# Side-chain swaps in a minibinder against SMU_72

The target is the UPF0237 protein SMU_72 from Streptococcus mutans serotype c.

Target sequence: MKAIITVVGKDRTGIVAGVSTKIAELGLNIDDITQTVLDEYFTMMAVVSSQESQDFAQLRKEFEAFGETLNVKINIQSSAIFDAMHNL

Starting minibinder sequence: PDLDLMERQIKQEIIRNGISEEHAKELAGIIKNFLREQEGSEDVIENAGEALDDIYDYAEGRLTEKEVLKVIKIFNEFLLIFIVEQERQ

Modelled complex:
Amino acid sequence: MKAIITVVGKDRTGIVAGVSTKIAELGLNIDDITQTVLDEYFTMMAVVSSQESQDFAQLRKEFEAFGETLNVKINIQSSAIFDAMHNL
Amino acid sequence: PDLDLMERQIKQEIIRNGISEEHAKELAGIIKNFLREQEGSEDVIENAGEALDDIYDYAEGRLTEKEVLKVIKIFNEFLLIFIVEQERQ
Repeated sequence: MKAIITVVGKDRTGIVAGVSTKIAELGLNIDDITQTVLDEYFTMMAVVSSQESQDFAQLRKEFEAFGETLNVKINIQSSAIFDAMHNL
Repeated sequence: PDLDLMERQIKQEIIRNGISEEHAKELAGIIKNFLREQEGSEDVIENAGEALDDIYDYAEGRLTEKEVLKVIKIFNEFLLIFIVEQERQ
């Protein structure tokens, strides 16, 4: 399983640490992480992976709820379709 | 925000990242259309997932994973520019 997590919201201390901790708690590995700040706003993108299959509808709900606790919007998108096309 | 200018800037940035002009034009249009729907809205951050879904729908079968990642980074950056410029009103 491979996915892309995006975070957007107002910049505040602890967002990267909080999101990274949540990714690990859900059993996901961080393969890449980038961030950009403009004025008081923040965006982050993380590429994550797992050896196990995952329920993406449940992951979306987990990250949406977690984002509310950090006052940011977190989106998760599956990239497995692109990986399957390139693994042959 | 000047959305026609932003669309041109988004298209050029996508092209600079190695994506074909045909794909860059369509992706910039998708992003511009989302931002146009969000003009004057306080919900642009909450609605950003809609643009991400549209980008993924276009990219499936057309772009590699590496190319999609570049488009998402570009979208995220221009989303911040849009938010900041809208607040300067």

All structures and binding effects described here are computational predictions, with no experimental measurement behind them.

## 1. I45Q and L79I

In the starting design, binder I45 rests against target V8 and Y41, and binder L79 also meets V8. Predicted affinity decreases with the two swaps, so the starting sequence remains the working design. Q45 hydrogen-bonds to the backbone of target V8 and K73 but leaves Y41, while I79 stays on V8. Binder L52 also loses target T6 and N75. The new polar bonds may not repay the lost packing.

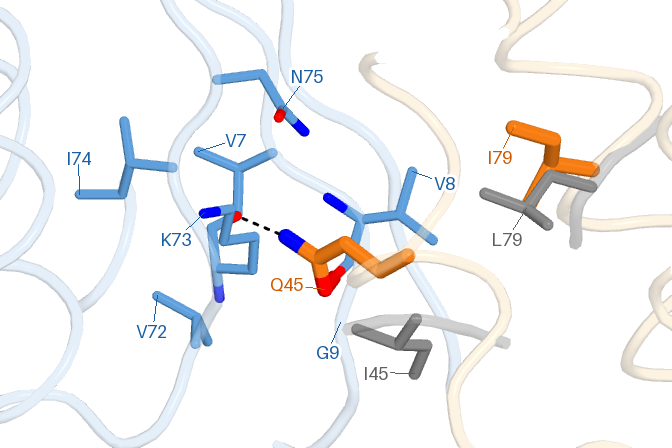
I45Q and L79I near target V8, K73 and N75, with old side chains in gray, new ones in orange and target residues in blue. Only one of the repeated predictions is pictured each time, with dashes for its possible hydrogen bonds; the discussion ignores those that don't recur across predictions.

## 2. A48T and I83L

Binder A48 only grazes target V8, and binder I83 lies against target Y41. This variant outperforms the starting sequence in silico and becomes the working design. T48 forms a hydrogen bond to target N75, and L83 keeps the Y41 contact. A small hydroxyl side chain reaching the target's amide plausibly helps, although neither swap is tested alone.

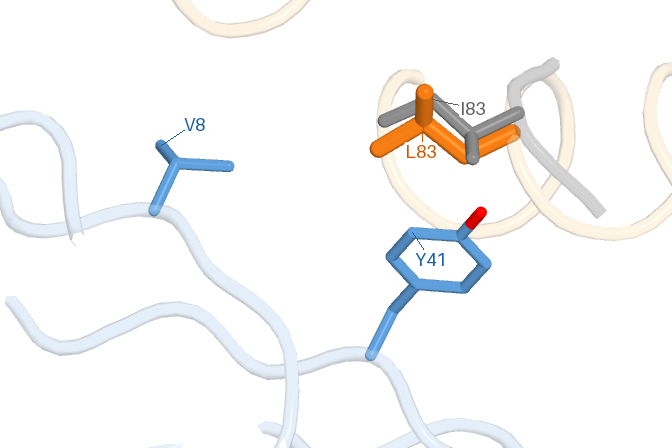
I83L beside target V8 and Y41.

## 3. D53Y, E60Y and L80M

Binder D53 hydrogen-bonds to target Q77, binder E60 has no steady partner, and binder L80 sits among target T36, V37, L38, Y41, F42 and T43. Together the swaps are predicted to impair binding and are dropped. M80 keeps the same neighbors and Y60 reaches target I81, but Y53 makes no lasting contact. The hydrogen bonds to target Q77 and N75 both disappear, which may explain the decline.

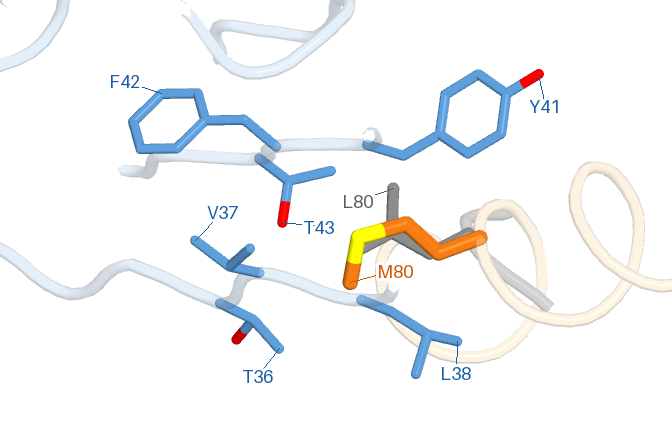
L80M among target T36, V37, L38, Y41, F42 and T43.

## 4. E13S and I74V

Neither E13 in the binder's first helix nor I74 in its fourth has a steady target contact. The pair is predicted to be neutral, and the working design is unchanged. The new residues also stay clear of the target, which probably explains the tolerance despite some contact shifts elsewhere.

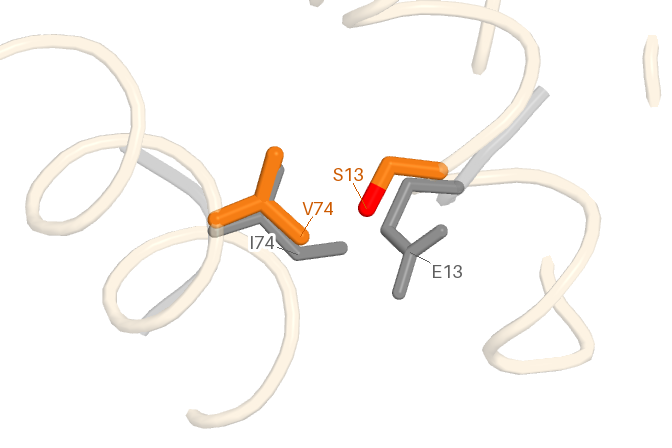
E13S and I74V, with no target residue close enough to be drawn.

## 5. L80H and E87W

Binder L80 nestles among the target strand residues around L38 and Y41, while binder E87 hydrogen-bonds to Y41 near the like-charged target E40. Predicted affinity decreases sharply, and the variant is discarded. The complex cannot be modelled with confidence, so no new contacts can be assigned. Polar histidine may suit the largely nonpolar site poorly, but the bulky tryptophan could also be responsible.

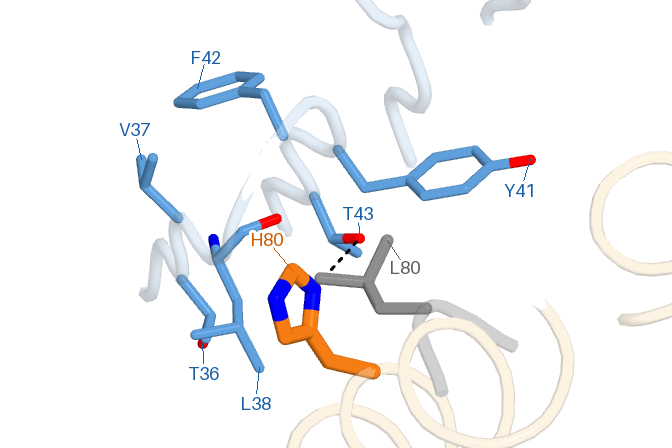
L80H with target T36, V37, L38, Y41, F42 and T43.

## 6. F34W and K73Q

Binder F34 makes no steady target contact, and binder K73 only brushes target T34 and M45. The variant ranks better, and both swaps enter the working design. Q73 hydrogen-bonds to target T36, while W34 stays off the interface. A neutral amide may fit beside this threonine better than a charged lysine does, though an effect of W34 on the binder's own fold cannot be excluded.

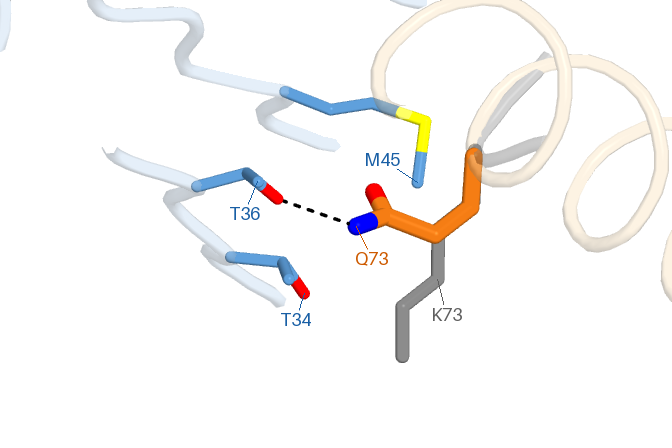
K73Q near target T34, T36 and M45.

## 7. I14L, R16K and Y56M

Binder Y56, in the third helix, touches target I4, Q77 and F82, whereas binder I14 and R16 lie outside the interface. Predicted affinity increases slightly, and all three swaps are carried forward. M56 keeps Q77 and F82 but gives up I4, and L14 and K16 find no target partner. Flexible methionine may settle comfortably against the phenylalanine ring, but the contacts do not explain the gain.

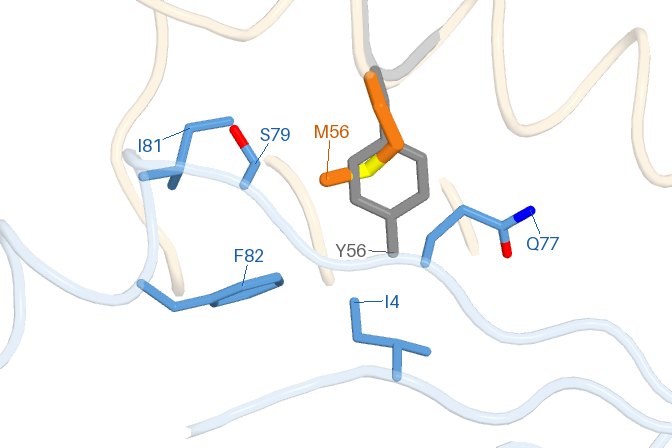
Y56M with target I4, Q77, S79, I81 and F82.

## 8. L52Q, L83W and V84K

Binder L52 covers target T6, N75 and Q77. Binder L83 and V84 both meet target Y41, with V84 also touching L38 and D39. The combination underperforms in silico and is not kept. Q52 hydrogen-bonds to T6 but leaves N75, W83 spreads onto target V8, G9 and K10, and K84 forms a salt bridge with D39. Binder I45, M56 and V68 each lose packing, suggesting that the new interactions come at the expense of the wider fit.

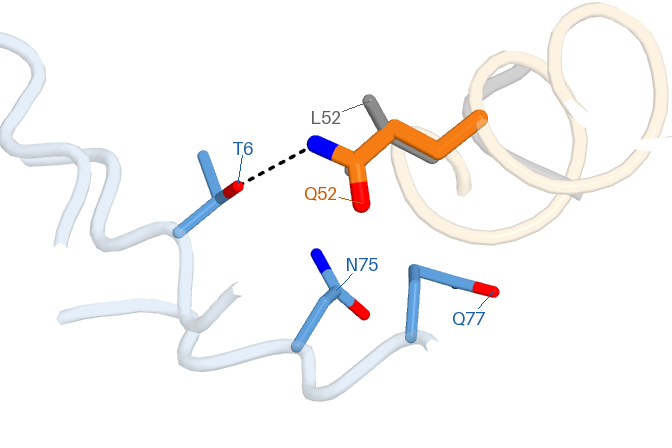
L52Q beside target T6, N75 and Q77.

## 9. L80M and L83I

Binder L80 and L83 share target Y41, and L80 also contacts the surrounding strand residues. Predicted affinity is essentially unchanged, so the working design stands. M80 keeps the leucine's partners except target V37, and I83 remains on Y41. Both sites appear to accept similar hydrophobic side chains, which hints that the decline in variant 3 arises from its other swaps.

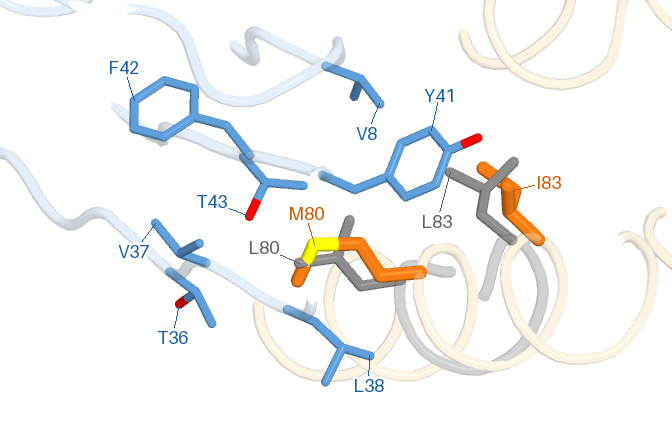
L80M and L83I near target V8, T36, L38, Y41 and T43.

## 10. E39A, L83I and Q86M

Of these binder residues, only L83 steadily touches the target, at Y41. The variant ranks about level with the working design and is set aside. I83 preserves that contact, while A39 and M86 gain none. New backbone hydrogen bonds involving target H86 and N87 bring no evident net benefit.

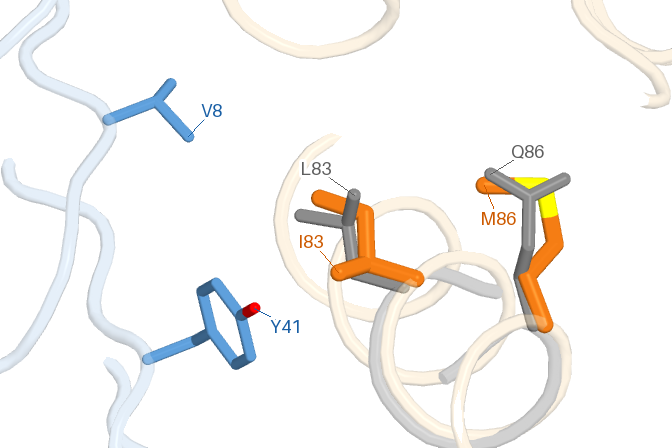
L83I and Q86M with target V8 and Y41.

## 11. E50D and L83I

Binder E50 has no steady target partner, and binder L83 leans on target Y41. These swaps are predicted to be neutral and are not adopted. D50 stays off the interface and I83 retains Y41. The salt bridge from binder E87 to target K10 is lost, as in variants 9 and 10, so it seems dispensable.

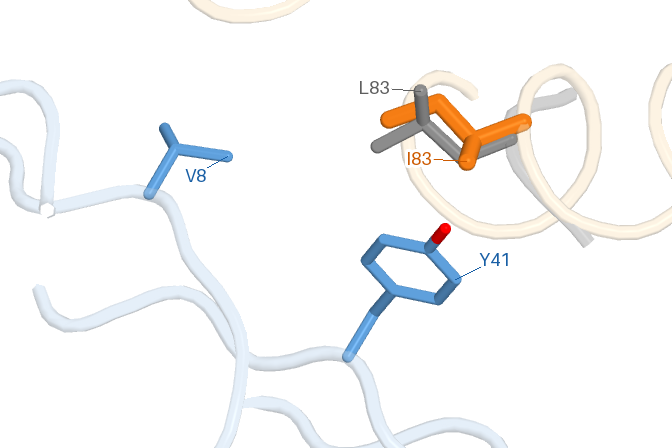
L83I next to target V8 and Y41.

## 12. E50D, E77K and E87D

Binder E50 is off the interface, and binder E77 skims target T36. Binder E87 pairs with target K10 and hydrogen-bonds to Y41, close to E40. In silico, the variant performs much like the working design, which is retained. D50 and K77 make no steady contact, and D87 loses K10 but keeps the Y41 bond. A shorter acid apparently suffices here.

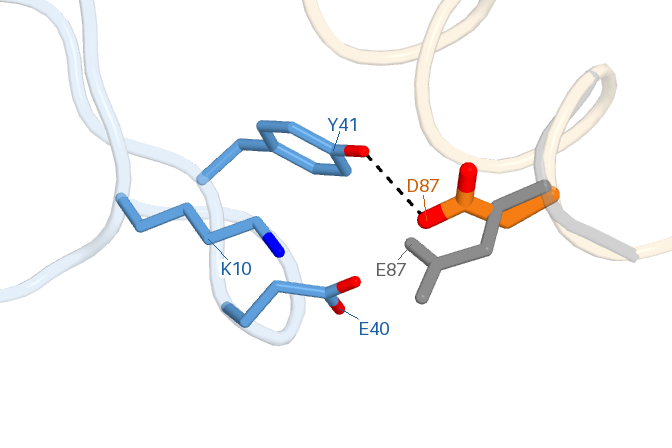
E87D near target K10, E40 and Y41.

## 13. I74V and R88N

Binder R88 forms a salt bridge with target D39, whereas binder I74 has no lasting target contact. The ranking hardly moves, and neither swap is kept. Neither new residue engages the target. The lost bridge probably contributes little, as is common for charge pairs near the end of a helix.

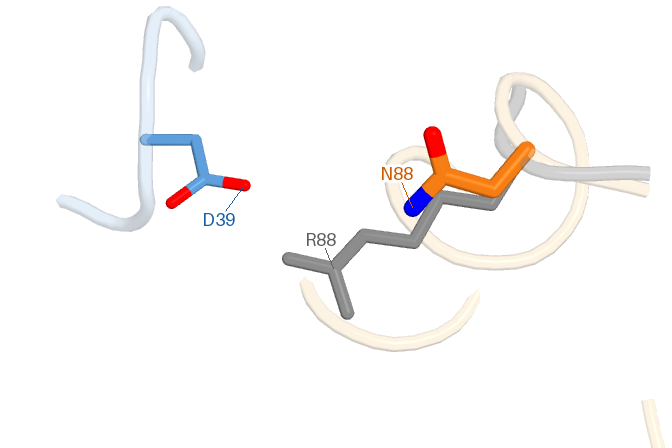
R88N beside target D39.

## 14. D54S, L83I and R88N

Binder D54 lacks a target partner, while binder L83 and R88 meet target Y41 and D39, respectively. Predicted binding stays about the same, as does the working design's standing, so no swap is adopted. I83 holds Y41, and S54 and N88 make no steady contact. This again suggests that the D39 salt bridge is optional.

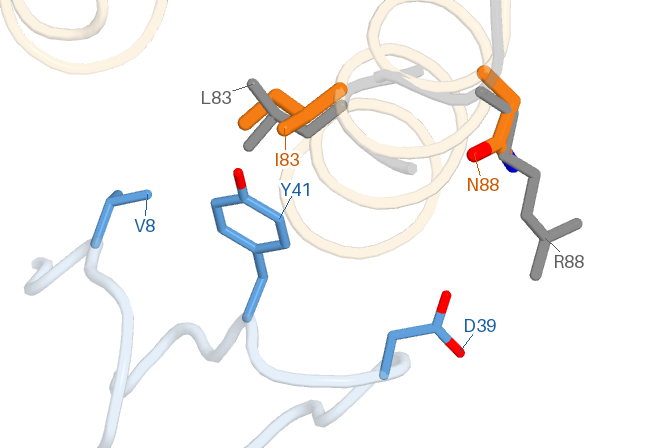
L83I and R88N with target V8, D39 and Y41.

## 15. I45W and D53Q

Binder I45 contacts target V8 and Y41, and binder D53 hydrogen-bonds to target Q77. The pair is predicted to be deleterious and is rejected. W45 adds target G9 and K10 to its neighbors, but Q53 only grazes Q77. The missing hydrogen bond is a possible cause shared with variant 3, although tryptophan's bulk may also matter.

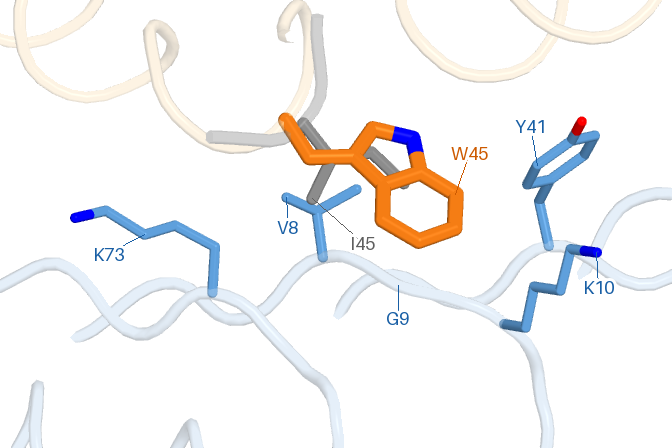
I45W among target V8, G9, K10, Y41 and K73.

## Final design and target preferences

The best design overall is variant 7, which carries I14L, R16K, F34W, A48T, Y56M, K73Q and I83L. It ranks far better than the starting sequence, and its interface is modelled with confidence.

Final sequence: PDLDLMERQIKQELIKNGISEEHAKELAGIIKNWLREQEGSEDVIENTGEALDDIMDYAEGRLTEKEVLKVIQIFNEFLLIFLVEQERQ

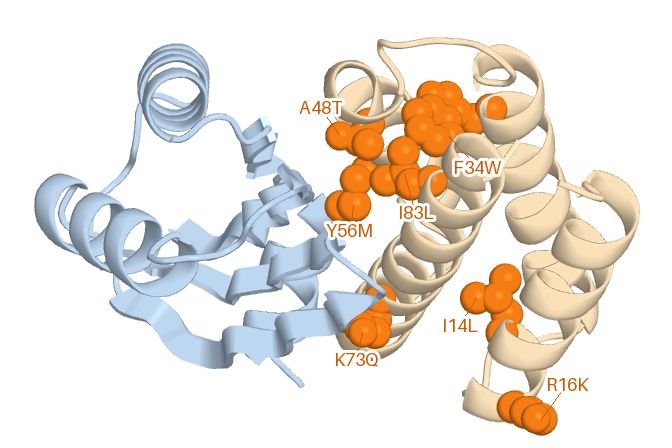
The final complex, with the target in pale blue, the binder in pale orange and side chains that differ from the start as orange spheres.

The predictions favor a hydrophobic face on the binder's third and fourth helices, laid across the target's strands. Binder position 80 suits leucine or methionine beside target L38 and Y41, and position 83 suits leucine or isoleucine against Y41. Binder I45 and L79 cover target V8, and binder L52 covers target T6. Binder L69 and I72, never varied, meet target I4 and M45, while binder M56 and V68 meet target F82.

Around this face, the favored designs place modestly sized hydrogen-bonding side chains: binder T48, D53 and Q73 pair with target N75, Q77 and T36, respectively. Salt bridges from binder positions 87 and 88 appear to matter little.

The predictions disfavor combinations that put polar residues at binder positions 45, 52 or 80, replace D53, or add tryptophan at 45, 83 or 87. Because every variant combines swaps, these assignments remain inferences, but added contacts repeatedly fail to help when existing packing or hydrogen bonds are lost.